# Editing a minibinder against Protein Smg homolog

The target is Protein Smg homolog from Pseudomonadota.

Target sequence: MKQHMMDVLVYVFENYMTEQYNLKKSGHRQLIINGLQQIGFHPGLIEEALLWLQQVSRTSDDLIQQSASGLRYYSQKEQQILGYEGIEFIDYLMAQHILDNHSRELLIDGLLYLKADNIEVDDLQWLALIILFSQPDQEQAFVDLERLLFDPTEIREH

Starting binder: PTEEDRAFEAEVRRRLAGLGVDPDSVEFEFEPGEPPIIFYDKSDPRAARLTKILAFFLGMDPRPLPQ

The two are predicted to dock like this:
């Protein structure tokens, strides 16, 4: 089976982020790496995924220098990763005020860093949840996304 | 507990409240030179899960409350 960085992130989310592990302690980081290797993930993939997790939690406005002008134009590379459905999903979350300019750019930068190709909307949903949870002052946005994705009544309010 | 410990505790409680977790459902223990310990109520699965994930990002040691 082909391994993706998203698969590592989901595994870490479900098996290490919900336990007594601290990614910022070097001993814990090595225990996580060893465990992921024992599952069968490639060491290079593990390192890239954990590096991204560490970087996303260290957010600074200086790290994300994007124009706050209204309309966002997607590059050809971004369009290739996201596709029509991915862009539509992001635009929908912007319209619902679940993503703001900052969190949108974190999401897109994460996809580029993860070298995503043929991203599924389900993977995009997971990445958005992780990013919103990692950011201070985005707690309501996280809860709103959680409801949208996992509460059938919220999804089918028509 | 230091002023920094109290400020950290207040920030964690604010983040939990924003996530829909009762901020009074957790307890803290601070020891010099150790990661902060956060005690969570294991009887609420969503609250326990979110508290543990937050502890992962903030460098806390999550433990279930006794009983």
């Amino acid at each position: 089976m082909k391994q993706h960085m998203m698969d590592v992130l989901v595994y870490v989310f479900e098996n290490y982020m919900t336990e007594q592990y601290n990614l910022k302690k070097s001993g814990h980081r090595q225990l996580i790496i060893n465990g992921l290797q024992q599952i069968g993930f490639h060491p290079g993939l593990i390192e890239e995924a954990l590096l991204w997790l560490q970087q996303v939690s260290r957010t600074s406005d200086d790290l994300i220098q994007q124009s706050a002008s209204g309309l966002r134009y997607y590059s050809q590379k971004e369009q290739q990763i996201l596709g029509y459905e991915g862009i539509e999903f992001i635009d929908y979350l912007m319209a619902q005020h679940i993503l703001d300019n900052h969190s949108r750019e974190l999401l897109i930068d994460g996809l580029l860093y993860l070298k995503a190709d043929n991203i599924e909307v389900d993977d995009l949903q997971w990445l958005a949840l992780i990013i919103l949870f990692s950011q201070p002052d985005q707690e309501q946005a996280f809860v709103d996304l959680e409801r949208l994705l996992f509460d059938p009544t919220e999804i089918r309010e028509h | 507990p230091t002023e920094e410990d109290r400020a950290f505790e207040a920030e964690v409680r604010r983040r939990l409240a924003g996530l829909g977790v009762d901020p009074d459902s957790v307890e803290f223990e601070f020891e010099p030179g150790e990661p902060p310990i956060i005690f969570y109520d294991k009887s609420d699965p969503r609250a326990a899960r979110l508290t543990k994930i937050l502890a992962f990002f903030l460098g806390m040691d999550p433990r279930p409350l006794p009983q």

Every structure and binding change here is a computer prediction, not an experimental observation.

## Mutant 1

Q: Binder Pro35 grazes target Lys25, and binder Phe57 rests against target Met17, Phe133 and Ser134. Is predicted binding worse or better with lysine in place of Pro35 and leucine in place of Phe57?

A: Neither; it is about the same, so the starting design remains the running best. In a shifted pose, Lys35 grazes target His28 and Arg29, while Leu57 meets target Leu53 and Phe133. Leucine may preserve enough hydrophobic contact.

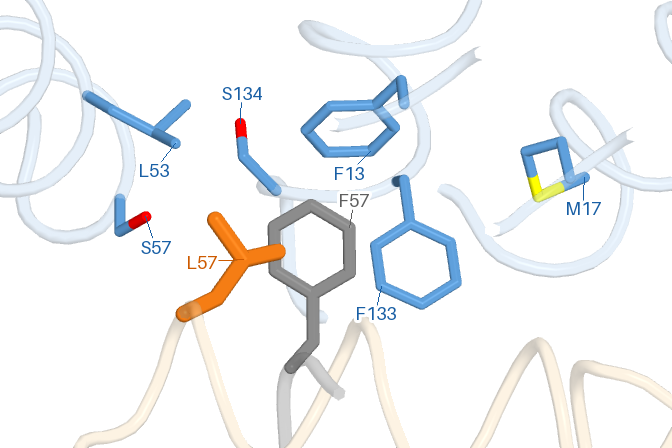
Leucine in place of Phe57 near target Met17, Leu53 and Phe133, with the old side chain gray, the new orange and target residues blue. In every panel, a dashed line is a polar contact in that particular model; the description keeps to bonds found in a majority of the models.

## Mutant 2

Q: Binder Asp61, on a strand, has no steady target contact. If we introduce leucine in its place, should we expect improvement?

A: No, expect a decline. Leu61 reaches target Ser26 and His28, but the binder shifts and its Lys52 and Ile53 leave target Thr18. The new contacts may not repay those losses.

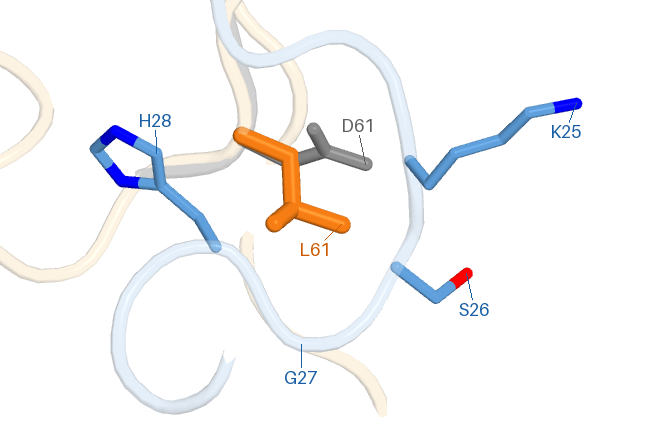
Leucine in place of Asp61 near target Ser26 and His28, with the old binder overlaid on the new pose.

## Mutant 3

Q: Leu50, in the binder's second helix, nestles against target Phe133 and Phe142. With lysine in place of Leu50 and glutamate in place of Asp61, does the binder hold on more tightly?

A: Seemingly not; its predicted grip loosens greatly, and no reliable pose emerges. A charge beside two aromatic rings is a plausible cause, though neither edit is tested alone.

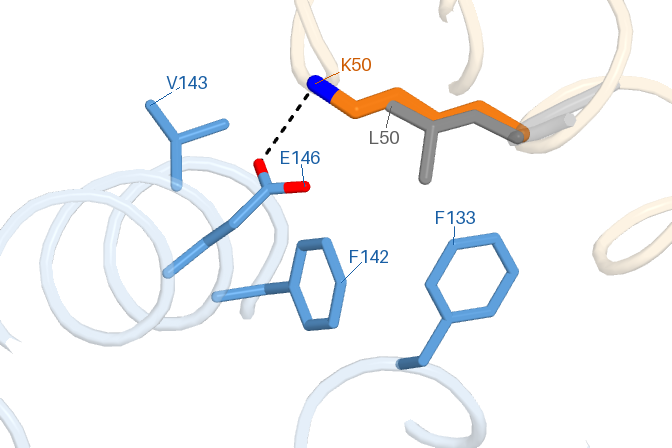
Lysine in place of Leu50, with target Phe133 and Phe142.

## Mutant 4

Q: Arg15, in the binder's first helix, hydrogen-bonds to the target backbone at Phe133 and Gln135, touches Pro136 and forms a salt bridge with Glu139. Does proline in its place reduce predicted affinity?

A: Yes, sharply, leaving the binder's placement uncertain. Proline cannot make those polar contacts and probably disturbs the helix too.

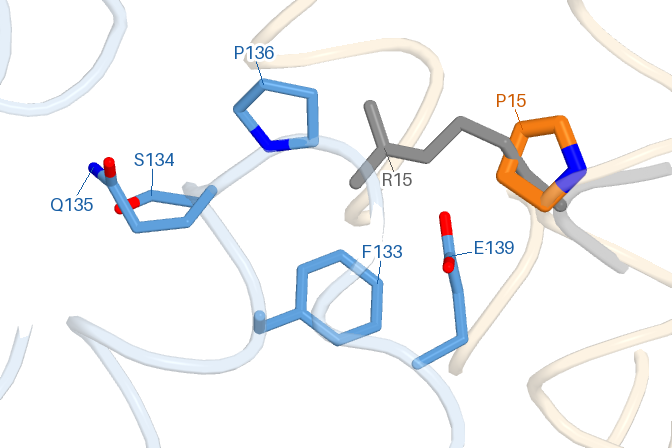
Proline in place of Arg15, with target Phe133, Gln135 and Glu139.

## Mutant 5

Q: Binder Phe56 lies against target Met17, Tyr21 and Leu23, sharing Met17 with binder Phe57. Do tyrosine in place of Phe56 and tryptophan in place of Phe57 impair binding?

A: Yes, predicted binding suffers badly, with no convincing complex. These larger, more polar rings may not fit the hydrophobic surface.

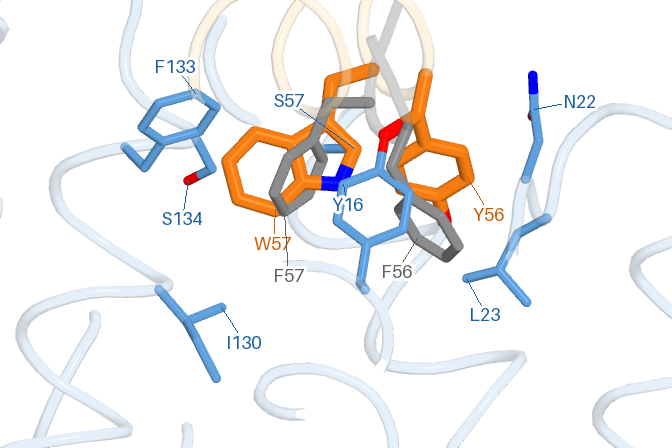
Tyrosine and tryptophan in place of Phe56 and Phe57, with target Tyr16, Leu23 and Phe133.

## Mutant 6

Q: Binder Pro62 touches target Gln20 and hydrogen-bonds to it through the backbone. How should a mutant with threonine in place of Pro62 and asparagine in place of Phe57, beside target Phe133, rank against the running best?

A: Far below it in predicted binding, without a dependable pose. Asparagine probably sacrifices hydrophobic packing, although threonine may share the blame.

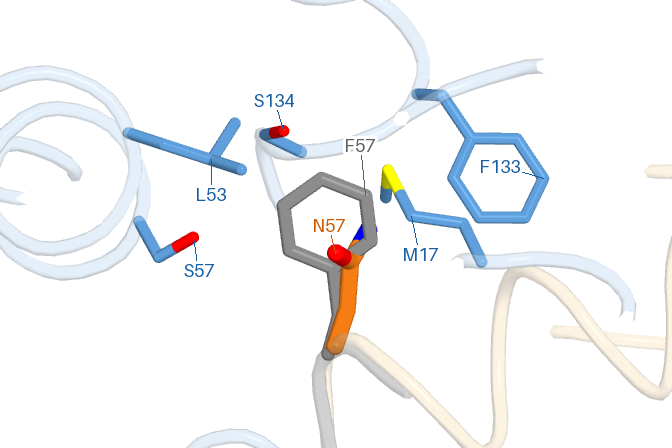
Asparagine in place of Phe57, with target Met17, Leu53 and Phe133.

## Mutant 7

Q: The backbone of binder Gly59, in a loop, hydrogen-bonds to target Asn22. Is predicted binding worse or better with asparagine in place of both Gly59 and the unengaged Asp61?

A: Worse. Asn59 only brushes target Asn22, Asn61 finds no steady partner, and some packing on target Thr18 and Met17 disappears. The loop may need glycine's flexibility.

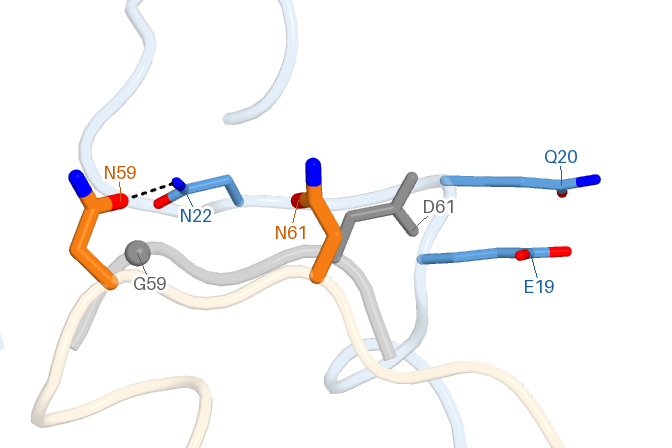
Asparagine in place of Gly59 and Asp61, with target Glu19, Gln20 and Asn22.

## Mutant 8

Q: If we introduce phenylalanine in place of binder Leu50, which contacts target Phe133 and Phe142, should we expect improvement?

A: No, expect a decline. The ring keeps target Phe142 but trades Phe133 for Glu146, and contacts with target Thr18 are lost elsewhere. Together with the lysine mutant, this suggests that both size and hydrophobicity matter here.

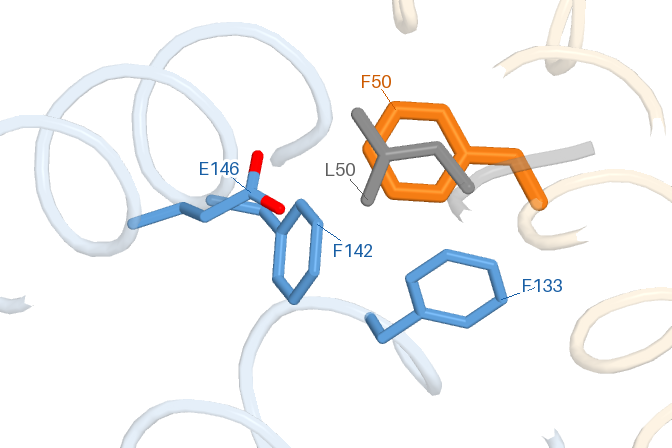
Phenylalanine in place of Leu50, with target Phe133, Phe142 and Glu146.

## Mutant 9

Q: Binder Pro35 and Asp61 have little contact with the target. With glutamine in place of each, does the binder hold on more tightly?

A: Seemingly not; its predicted grip loosens. Gln35 skims target Asn22, Lys25 and His28, and Gln61 skims target Gln20. Each mutant that neutralizes Asp61 declines, so its charge may help, though the contacts do not show how.

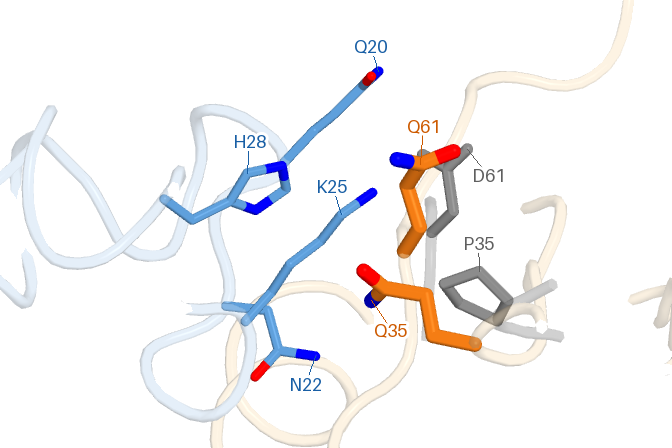
Glutamine in place of Pro35 and Asp61, with target Gln20, Asn22, Lys25 and His28.

## Mutant 10

Q: Binder Leu54 and Phe57 both press against target Phe133. Does glutamate in place of each reduce predicted affinity?

A: Yes, greatly, and no trustworthy pose is found. Burying two neighbouring negative charges against an aromatic ring is probably too costly.

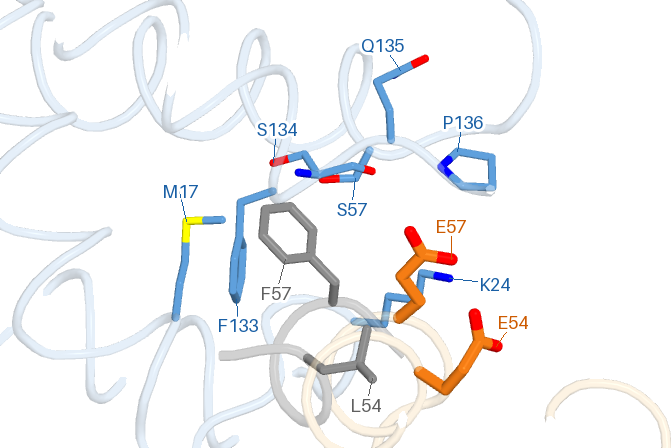
Glutamate in place of Leu54 and Phe57, with target Met17, Phe133 and Ser134.

## Mutant 11

Q: Ile53, in the binder's second helix, contacts target Phe13, Met17, Thr18 and Phe133, with a backbone hydrogen bond to Met17. Does methionine in its place impair binding?

A: No, it improves predicted binding, and this mutant becomes the running best. Met53 keeps all those contacts, while binder Phe56 gains target Ile32. An unbranched, flexible side chain may settle more easily into this hydrophobic patch.

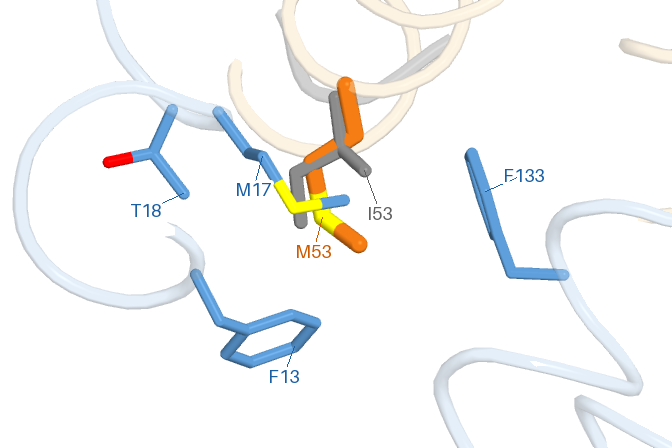
Methionine in place of Ile53, with target Phe13, Met17, Thr18 and Phe133.

## Mutant 12

Q: Binder Arg15 bonds to the target's backbone and Glu139, while binder Pro62 meets target Gln20. How should a mutant with lysine in place of Arg15 and glutamate in place of Pro62 rank against the running best?

A: Above it in predicted binding, so both edits are carried forward with Met53. Lys15 preserves the hydrogen bonds and salt bridge, and Glu62 makes a backbone-to-backbone hydrogen bond with target Gly27. The pose shifts, taking binder Arg49 and Lys52 from target Thr18 to Tyr16. This reseating may explain the gain, which cannot be assigned to either edit alone.

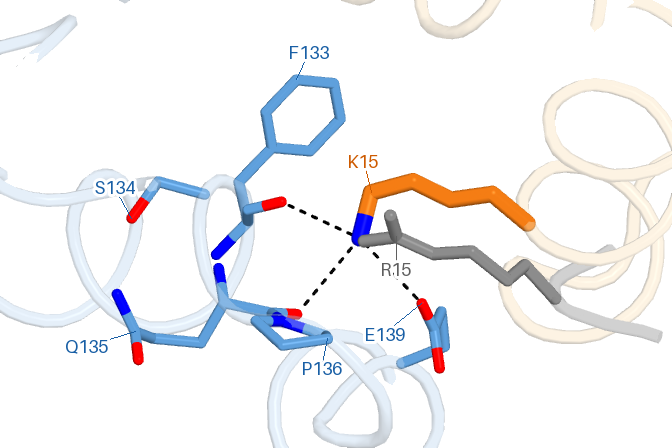
Lysine in place of Arg15, with target Phe133, Gln135 and Glu139.

## Mutant 13

Q: Binder Leu19 touches target Phe133, Glu139 and Phe142, and binder Arg46 forms a salt bridge with target Glu146. Is predicted binding worse or better with phenylalanine in place of Leu19 and methionine in place of Arg46?

A: Far worse. Phe19 adds target Val143, but Met46 hardly reaches Glu146, and a shift pulls binder Arg49 and Lys52 off target Tyr16. The lost salt bridge, the added bulk or both could be responsible.

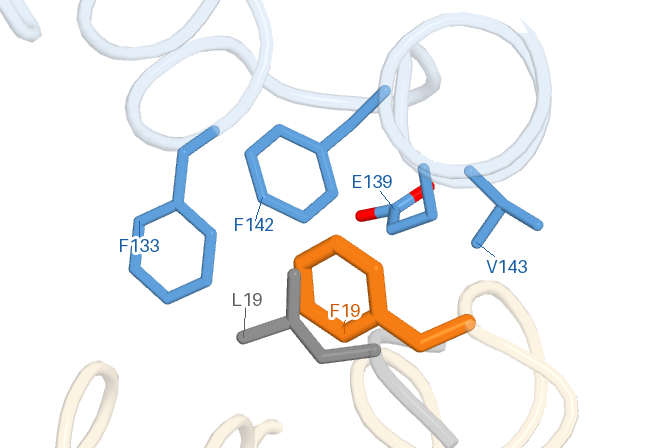
Phenylalanine in place of Leu19, with target Phe133, Phe142 and Val143.

## Mutant 14

Q: Binder Gly18 grazes target Glu139, Gln140 and Val143, while binder Phe56 now sits among target Val12, Tyr16, Arg29, Ile32 and Leu50. With glutamate in place of Gly18 and methionine in place of Phe56, should we expect improvement?

A: No, expect a steep decline, with no credible pose. Methionine may fill the ring's space poorly, and Glu18 may repel target Glu139.

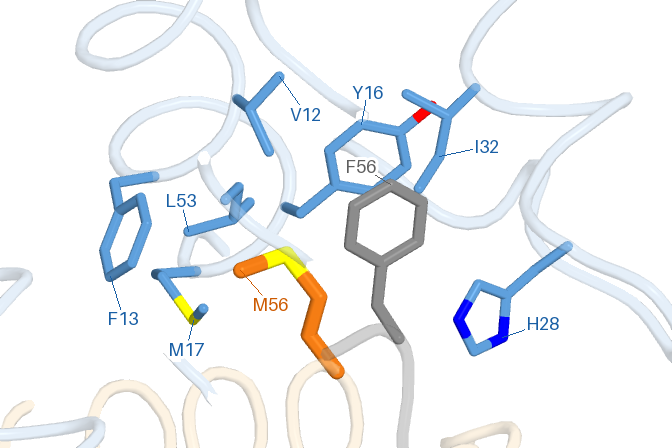
Methionine in place of Phe56, with target Val12, Tyr16 and Ile32.

## Mutant 15

Q: Binder Leu54 leans on target Phe133, and binder Met60 brushes target Gly27. With tryptophan in place of Leu54 and phenylalanine in place of Met60, does the binder hold on more tightly?

A: Seemingly not; its predicted grip is far looser and its position unresolved. The bulky rings may crowd the interface.

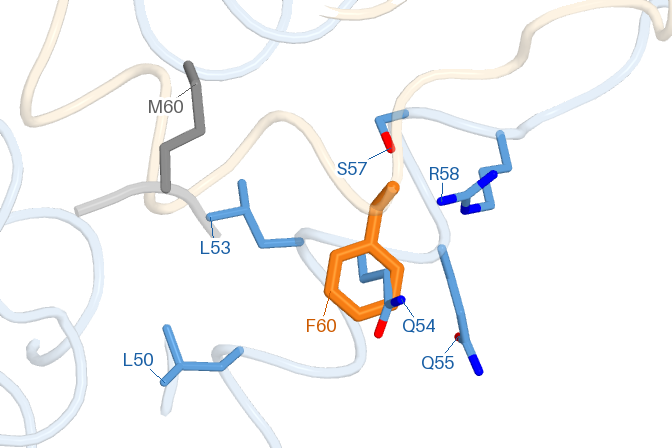
Phenylalanine in place of Met60, overlaid on the earlier design's pose, with target Leu50, Leu53 and Ser57.

## Mutant 16

Q: Binder Lys52 contacts target Tyr16, and binder Phe57 now meets target Leu53, Ser57, Phe133 and Ser134. Do phenylalanine in place of Lys52 and valine in place of Phe57 reduce predicted affinity?

A: Yes, greatly. Phe52 adds target Gly27 and Ile32, while Val57 gains target Phe13 but loses both serines. The contacts alone do not explain so large a drop; valine's small size and poor fit to helices may contribute.

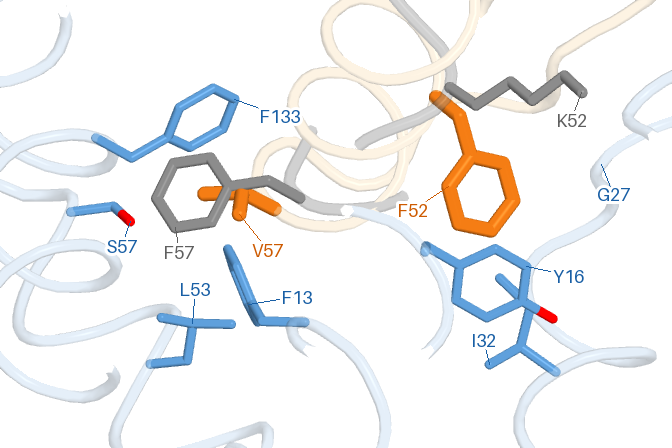
Phenylalanine and valine in place of Lys52 and Phe57, with target Tyr16, Ile32, Leu53 and Phe133.

## What this target wants

The best design overall is mutant 12, carrying Lys15, Met53 and Glu62. Its predicted binding is far better than the starting design's, and its interface is modelled with confidence.

Final binder: PTEEDRAFEAEVRRKLAGLGVDPDSVEFEFEPGEPPIIFYDKSDPRAARLTKMLAFFLGMDERPLPQ

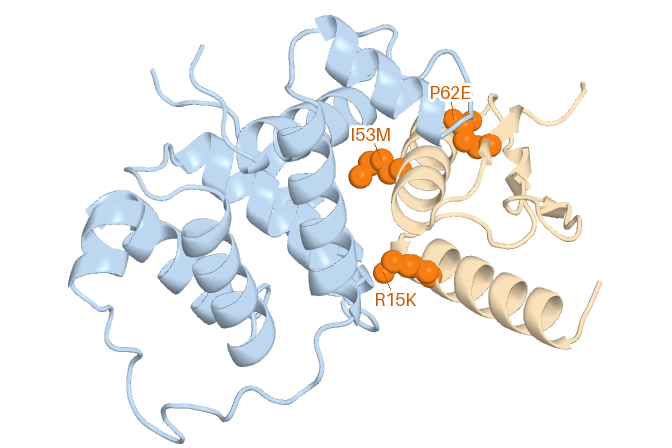
The final complex, with the target pale blue, the binder pale orange and changed side chains as orange spheres.

The predictions favor a hydrophobic binder face. Leu19, Leu50, Leu54 and Phe57 cover the patch around target Phe133 and Phe142, flexible Met53 reaches target Phe13 and Met17, and Phe56 lies against target Tyr16 and Ile32.

Around that face, they favor positive charges at binder positions 15 and 46, opposite target Glu139 and Glu146. They also favor keeping binder Gly59 and Asp61, the latter ending up hydrogen-bonded to target His28, while the backbone of binder Glu62 pairs with target Gly27.

They disfavor proline at position 15, and charged, polar or bulkier side chains on the hydrophobic face, though much of that evidence comes from paired edits.